The surface covered by this nanobody lay on the β-strands and neighbouring loops of large ribosomal subunit protein bL21 from Acidobacteriota. It took in both ends of the target chain and mixed aliphatic side chains with acidic ones. All structures and binding outcomes described here came from computation, not from experiment.

Target sequence: MSYAVISAGGKQHKVAVGDQIRVEKMEAGVGDKVTFDQVLALQTDGGLQVGRPVLKGARVVGRVVAQDKAKKVLIFKKKRRKQYRRTRGHRQPFTAVVVEEIHAG

Starting nanobody: QVQLVESGGSLVQPGGSLRLSCAASGRTSSLLGMGWFRQAPGKEREFVAAISFILGTINYADSAKGRFTLSRDNTKNTVYLQMNSLKPDDTAVYYCAASLFVNRYSKTLRPDYWGQGTQVTVSS

Backbone model:
Amino acid sequence: MSYAVISAGGKQHKVAVGDQIRVEKMEAGVGDKVTFDQVLALQTDGGLQVGRPVLKGARVVGRVVAQDKAKKVLIFKKKRRKQYRRTRGHRQPFTAVVVEEIHAG
Amino acid sequence: QVQLVESGGSLVQPGGSLRLSCAASGRTSSLLGMGWFRQAPGKEREFVAAISFILGTINYADSAKGRFTLSRDNTKNTVYLQMNSLKPDDTAVYYCAASLFVNRYSKTLRPDYWGQGTQVTVSS
């Protein structure tokens, strides 16, 4: 399976054309194109290229499909006398992007 | 830079077979696809077949389906076009093409590099 590895919002994402990924919130409207130019690796049938730290000239282009918040994250704490679980809601903002193009550089 | 060298173009009789090859050299690890176009005298260059190295798909023009087979040798960065049941309408200069680009919607190749072409003539 061929893919690219990109860095977006300080996190790495393994992506193929057609994938939907969630990245750290970006300032873009739904339907806008966004470009990820921090391509760390590119796996093809011809082999793996690894950047040092990035593949120069390579980029991944996606299209914003949503600006939303993640589902609540459950945070667990134990208390010494009883098994005690405490749920706290937190919703991380994200931008959902469909990968449309890969440019090798 | 990528350089493409075609070979295998020849004169053949109708119904015959021919195998074209295209060897890529230079910065080939950056290629995302390779394929073939052709141009008959007085006509526009048209897509024949391509393979995406990142999607793993092979796409053929309608005129090639069932008669032409695209294949590749990953170790030599070479693609082949096996052409069977050749017709006079297949007479053209066949160009190898290579791309640094892939798009989820396109069924063809968007060439960044071209070879110089190899002549295929189908004549009795």
């Amino acid at each position: 399976m061929s893919y690219a590895v990109i860095s977006a919002g300080g996190k790495q994402h393994k992506v193929a054309v057609g994938d939907q990924i969630r990245v750290e919130k970006m300032e873009a409207g739904v339907g806008d194109k966004v470009t990820f130019d921090q391509v760390l690796a590119l796996q093809t049938d011809g082999g793996l290229q690894v950047g040092r730290p990035v593949l120069k000239g390579a980029r991944v282009v996606g299209r914003v499909v949503a600006q939303d918040k993640a589902k609540k994250v459950l945070i667990f704490k134990k208390k010494r006398r009883k098994q005690y679980r405490r749920t706290r809601g937190h919703r991380q903002p994200f931008t959902a992007v469909v990968v449309e193009e890969i440019h090798a550089g | 830079q990528v350089q493409l060298v075609e070979s295998g173009g020849s004169l053949v009789q109708p119904g015959g077979s021919l195998r074209l090859s295209c060897a890529a050299s230079g910065r080939t690890s950056s290629l995302l696809g390779m394929g073939w176009f052709r141009q008959a005298p007085g006509k526009e260059r048209e897509f024949v077949a391509a393979i995406s190295f990142i999607l793993g798909t092979i796409n053929y023009a309608d005129s090639a389906k069932g008669r032409f087979t695209l294949s590749r040798d990953n170790t030599k960065n070479t693609v082949y076009l096996q052409m069977n049941s050749l017709k006079p309408d297949d007479t053209a200069v066949y160009y190898c093409a290579a791309s640094l680009f892939v798009n989820r919607y396109s069924k063809t190749l968007r060439p960044d590099y071209w070879g110089q072409g190899t002549q295929v003539t189908v004549s009795s």

Numbering runs sequentially along each chain, without an antibody scheme. In the starting model, binder L100, V102 and R104 in CDR3 formed backbone hydrogen bonds with target A104, I102 and E100 respectively, much like paired strands. CDR2 met target S2, V17 and D45, while CDR1 reached target Q49, I102 and A104. Each round was built on the incumbent, the best design up to that point.

Round 1 tried L32D/Y105D, and computed binding went down sharply. Binder L32 in CDR1 had rested against target I102 and A104, and Y105 in CDR3 had hydrogen-bonded to target E100. The variant could not be placed reliably, plausibly because one new carboxylate faced a nonpolar patch and the other a like charge.

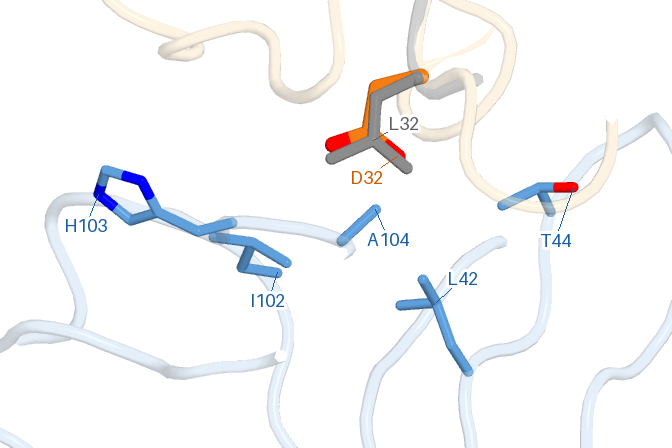
L32D laid onto the earlier design's pose, with the old side chain gray, the new one orange and target residues including L42, I102 and A104 blue. Each close-up shows one of several predicted models, with close polar atoms joined by dashes; the description keeps to bonds found in a majority of the models.

In round 2, S29A/F53Y/F101Y/Y105W was predicted to bind better. The hydroxyl added at binder 101 offered a partner for a carboxylate, and Y101 gained a hydrogen bond to target E101 while staying against H103. Binder A29 and W105 gave up hydrogen bonds but still touched target Q49 and E100 respectively, and binder Y53 kept its backbone bonds. No replacement could be credited alone, and all four entered the new incumbent.

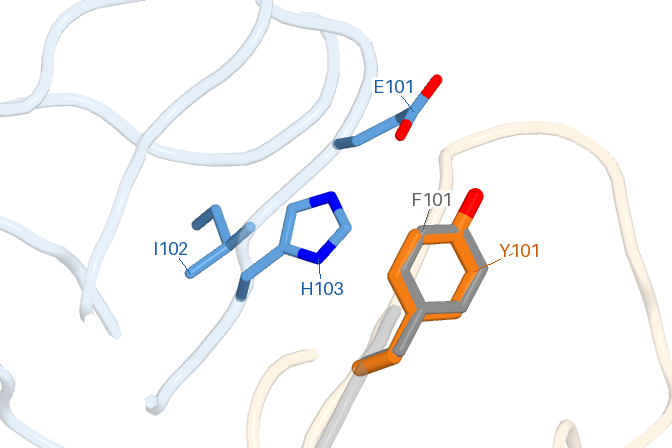
F101Y beside target E101, I102 and H103.

Round 3, L100V/N103H in CDR3, was predicted to be neutral. The shorter valine held the backbone bond to target A104 but lost the packing there, while histidine lay against target E101 as asparagine had. Binder Y101 lost its hydrogen bond, suggesting that this bond was dispensable. The incumbent stayed.

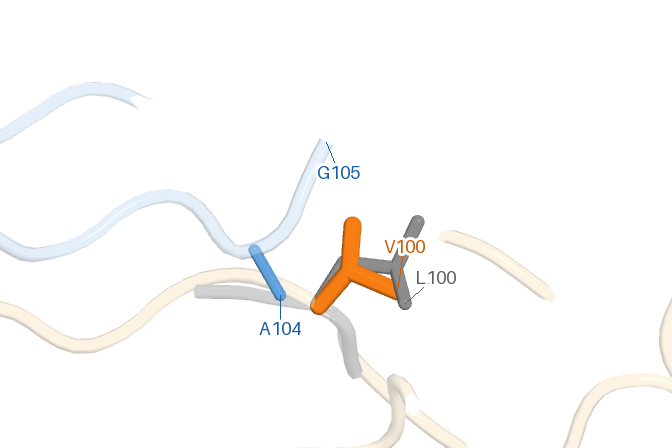
L100V next to target A104 and G105.

With L32G/I54V/L100Y/Y101L in round 4, predicted affinity fell steeply. No dependable complex emerged. Glycine removed the side chain that had met target I102 and A104, valine shortened a CDR2 residue lying against target S2 and T44, and leucine replaced the ring on target E101 and H103. Lost packing at several sites was a likely cause.

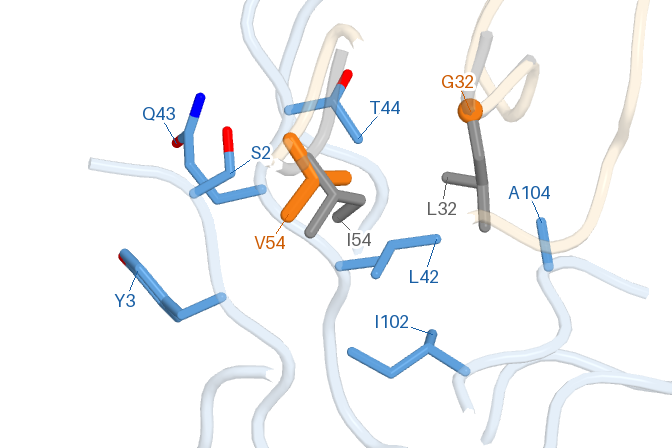
I54V and L32G laid onto the earlier pose, near target S2, T44, I102 and A104.

Round 5 brought A29L/S30N/Y53F/L100V, which scored about level with the incumbent. In CDR1, L29 reached target G47, and both its backbone and N30 hydrogen-bonded to target Q49. Meanwhile binder F53 lost the backbone bond to target D45, and V100 lost packing against target A104. Gains and losses may have cancelled, and nothing was carried forward.

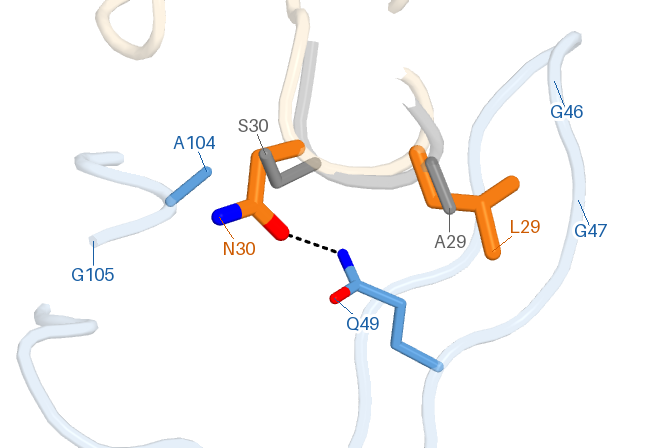
A29L and S30N with target G46, G47 and Q49.

Y53W/L100E/Y101R/R104P, in round 6, was predicted to be strongly deleterious. Binder R104 had paired its backbone with target E100, and proline, which lacks an amide hydrogen, suits such pairing poorly. With two new charges as well, and no trustworthy model of the complex, proline was only one suspect.

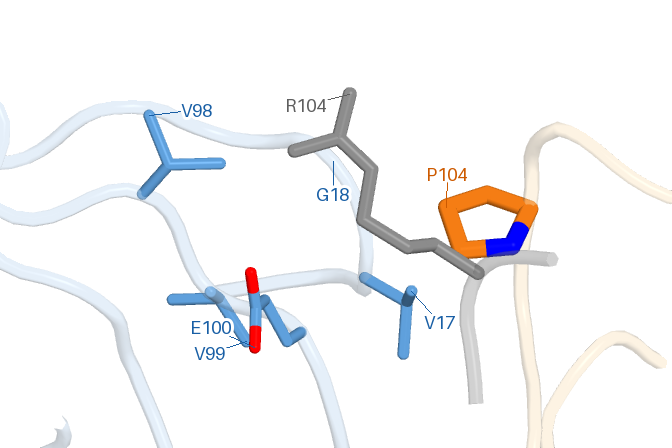
R104P near target V17, V98 and E100.

Round 7 tested Y53L/L100V/V102I/N103K, and it scored far below the incumbent. Binder V102 had sat against target I102 in the middle of the backbone pairing, where extra bulk might seem a problem. Yet the variant also lost a ring in CDR2 and had no reliable placement, so the contacts could not identify the cause.

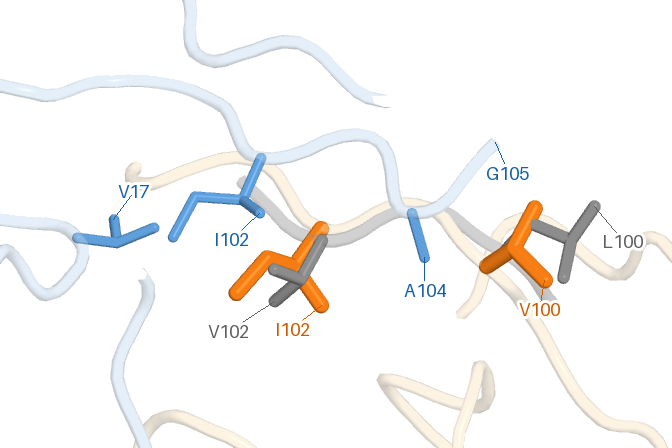
V102I and L100V with target V17, I102 and A104.

Computed binding went down heavily for I54L/L100D in round 8. Leucine changed the branching of the side chain beside target S2 and T44, and aspartate put a charge where binder L100 had covered the methyl group of target A104. Either mismatch might explain why no convincing complex formed.

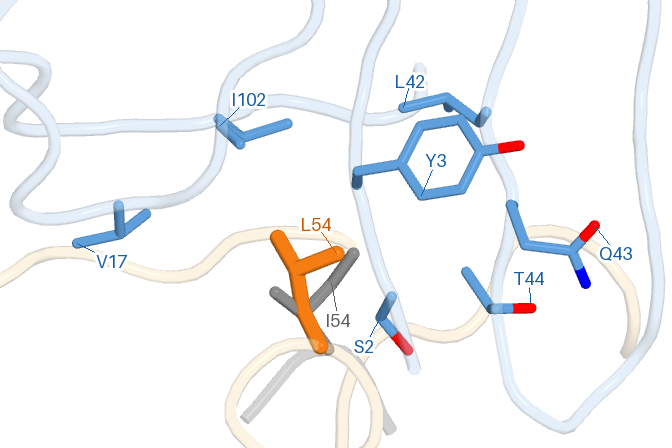
I54L among target S2, V17, T44 and I102.

Round 9 combined Y53F/L100V/N103S/W105Y and was predicted to bind much worse. The backbone bonds at binder 53 and 100 survived, and Y105 hydrogen-bonded to target E100. However, V100 lost packing against target A104, S103 only grazed target E101, and binder Y101 lost its hydrogen bond. Similar losses had been tolerated earlier, so they did not explain a drop this large.

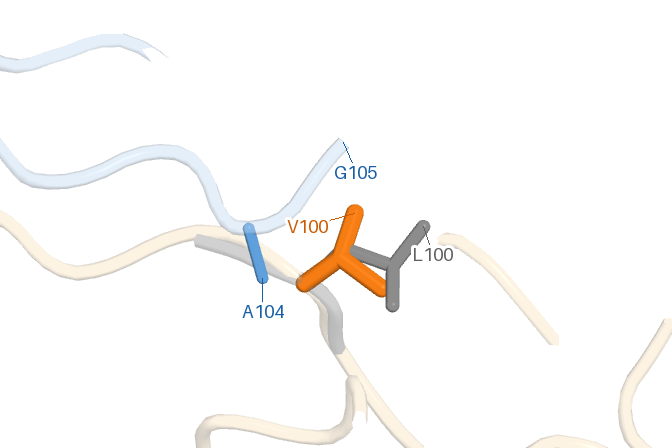
L100V alongside target A104 and G105.

In round 10, S30E/L32I/Y53F/R104K made predicted affinity fall a long way. The binder's position became uncertain, although three replacements were chemically conservative. Isoleucine may have fitted target I102 and A104 less well than leucine, or lysine may have failed to reproduce arginine's fit against target V17 and E100. The added charge in CDR1 was another possibility.

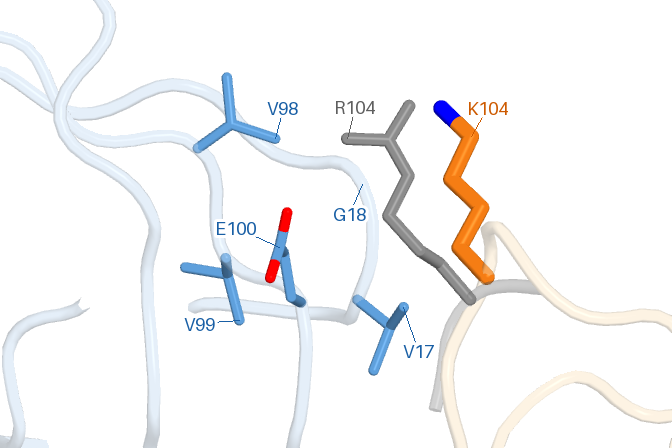
R104K beside target V17, G18 and E100.

Round 11, Y53R/Y101A, scored far below the incumbent. Alanine stripped away the ring and hydroxyl that had engaged target E101 and H103, while arginine put a flexible, charged side chain at a position whose backbone had bonded to target S2 and D45. No credible complex resulted, despite the prospect of pairing arginine with that aspartate.

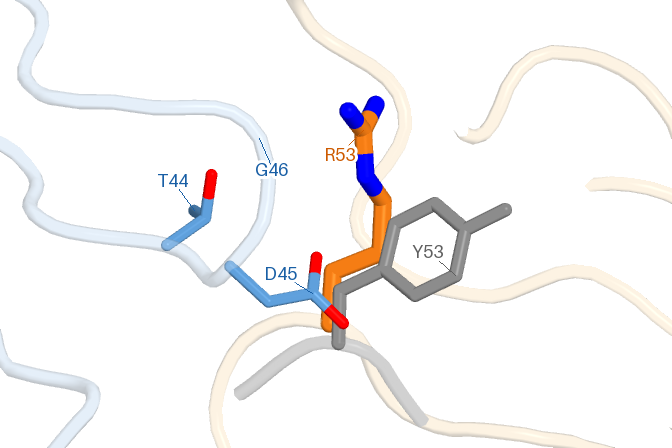
Y53R near target T44, D45 and G46.

For V102M/R104M in round 12, computed binding went down. Both methionines preserved the backbone pairing, and binder M104 even added contacts with target G18 and V98. But M102 no longer packed against target I102, and the positive charge near target E100 was gone. Those losses may have outweighed the wider nonpolar contact.

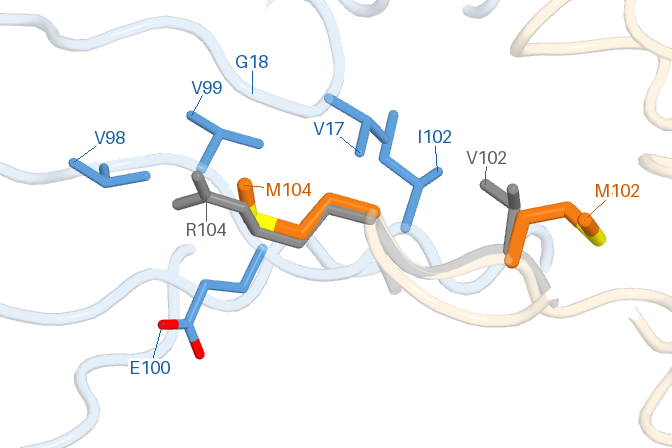
R104M and V102M with target V17, V98, E100 and I102.

Round 13 introduced L31R/L100D, predicted to be highly deleterious. Binder L31 in CDR1 had only brushed target T44, whereas L100 had lain against target A104. As in round 8, a variant with aspartate at 100 could not be placed with confidence, which pointed toward that charge without clearing the arginine.

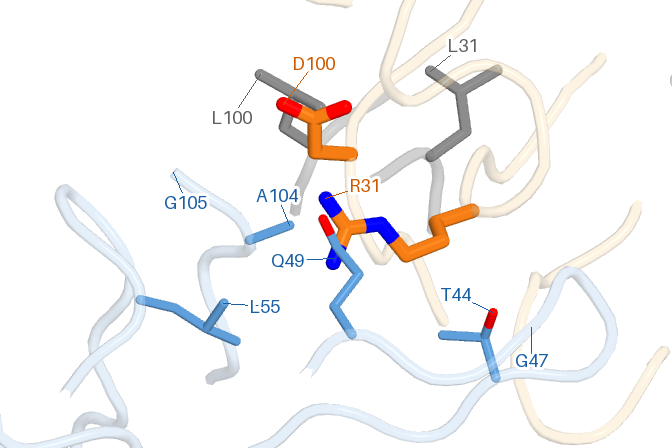
L100D and L31R laid onto the earlier pose, near target T44, Q49 and A104.

I54L/Y101W/N103M/R104K followed in round 14 and was predicted to bind far worse. It altered the CDR2 contact with target S2 and T44, both side chains against target E101, and the arginine on target V17 and E100. There was no reliable structure to interpret, though I54L and R104K had each appeared in an earlier steep decline.

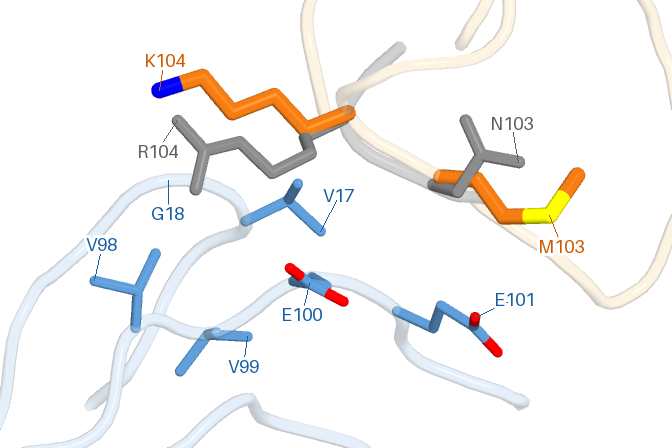
R104K and N103M beside target V17, E100 and E101.

Round 15 tried L100Y/V102Y, and predicted affinity rose. Binder Y100 kept both the backbone bond and the packing with target A104. Y102 stayed bonded to the backbone of target I102, while its side chain now lay against target V17, a nonpolar surface that the longer ring could presumably reach more easily. Bulk alone was therefore an unlikely explanation for round 7. Binder A29 lost its contact with target Q49, and this variant became the incumbent.

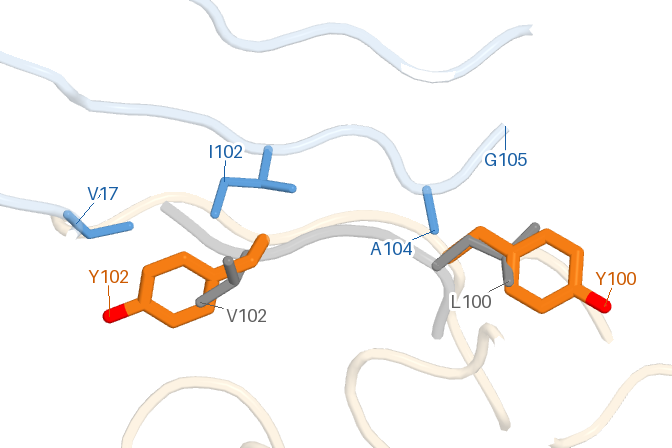
V102Y and L100Y with target V17, I102 and A104.

In round 16, S30N/Y100F/N103T/R104L scored far below that incumbent. Binder S30 had by then been hydrogen-bonding to target Q49, while Y100 and N103 rested on target A104 and E101. Leucine at 104 removed length and charge beside target E100, a plausible cost, but the complex was too uncertain to show which change mattered.

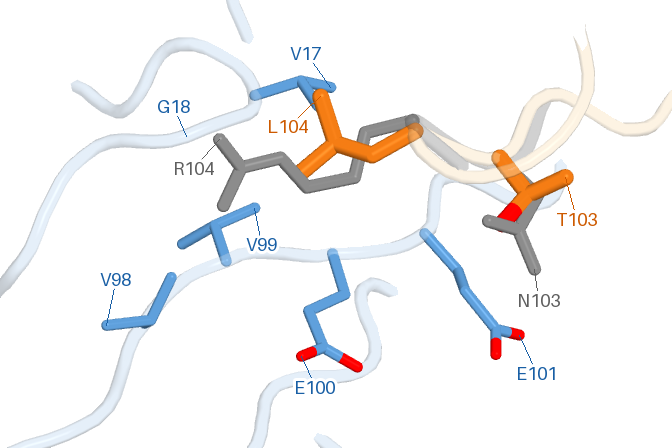
R104L and N103T near target V17, E100 and E101.

Y100L/N103S, in round 17, was predicted to be beneficial. The restored leucine made the same kinds of contact with target A104 as tyrosine had. The small serine drew back from target E101, and binder S30 lost a hydrogen bond to target Q49. These contacts did not account for the gain, but both replacements passed into the incumbent.

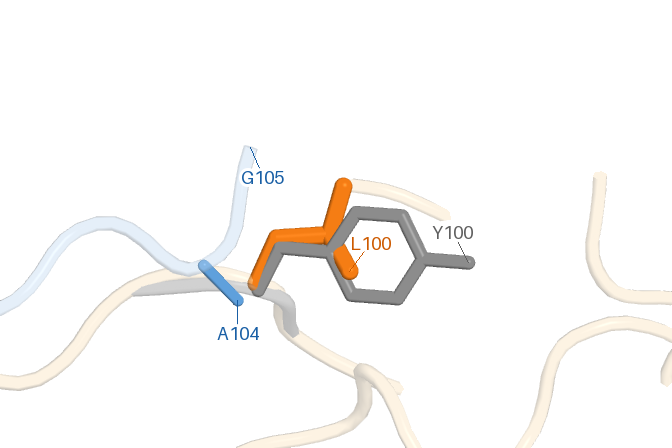
Y100L next to target A104 and G105.

Round 18 made Y53F/R110N, and computed binding went down. Binder F53 retained the backbone bonds to target S2 and D45 but no longer packed against D45. In CDR3, N110 lost the glancing contact that arginine had made with target H103. Either loss could have contributed, and neither replacement was kept.

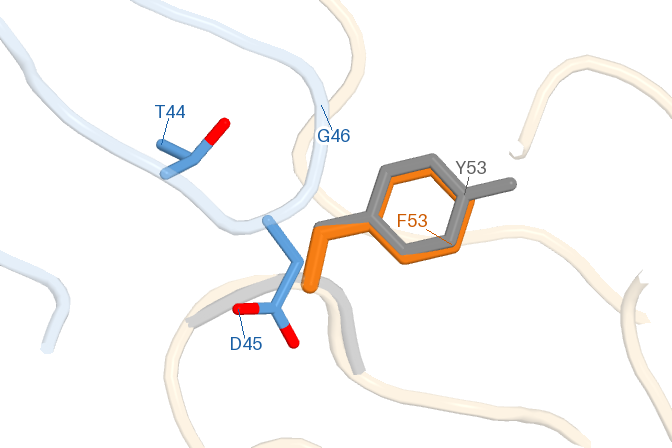
Y53F beside target T44, D45 and G46.

The best design overall was the one from round 17, carrying S29A/F53Y/F101Y/V102Y/N103S/Y105W. It had a confidently modelled interface and was predicted to bind far better than the starting nanobody.

Final sequence: QVQLVESGGSLVQPGGSLRLSCAASGRTASLLGMGWFRQAPGKEREFVAAISYILGTINYADSAKGRFTLSRDNTKNTVYLQMNSLKPDDTAVYYCAASLYYSRWSKTLRPDYWGQGTQVTVSS

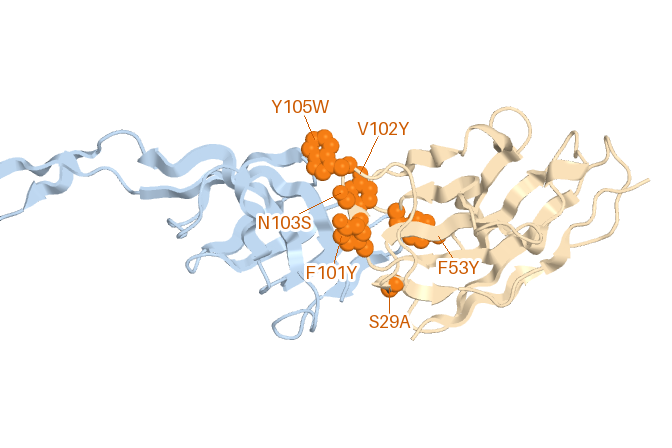
The whole final complex, with the target pale blue, the binder pale orange and side chains that differ from the start as orange spheres.

Taken together, the predictions favored a CDR3 whose backbone at 100, 102 and 104 paired with target A104, I102 and E100. Along it, they favored leucine or tyrosine at 100 against target A104, tyrosine at 101 against target E101 and H103, tyrosine at 102 reaching target V17, and arginine at 104 with tryptophan at 105 around target E100. Binder L32 covered target I102 and A104, I54 met target V17 and T44, and Y53 held target S2 and D45 through its backbone. Serine at binder 103 appeared in both a gain and a large loss, so its value remained uncertain.

The predictions disfavored acidic side chains at binder 32 and 100, which faced nonpolar target residues, and nonaromatic ones at 101. Every variant that replaced binder L32, I54 or R104 scored below its incumbent, even when the replacement was conservative. Because replacements always came in groups, these preferences were inferences, but the best predicted binding came from leaving those three residues and the backbone pairing intact and setting aromatic side chains around them.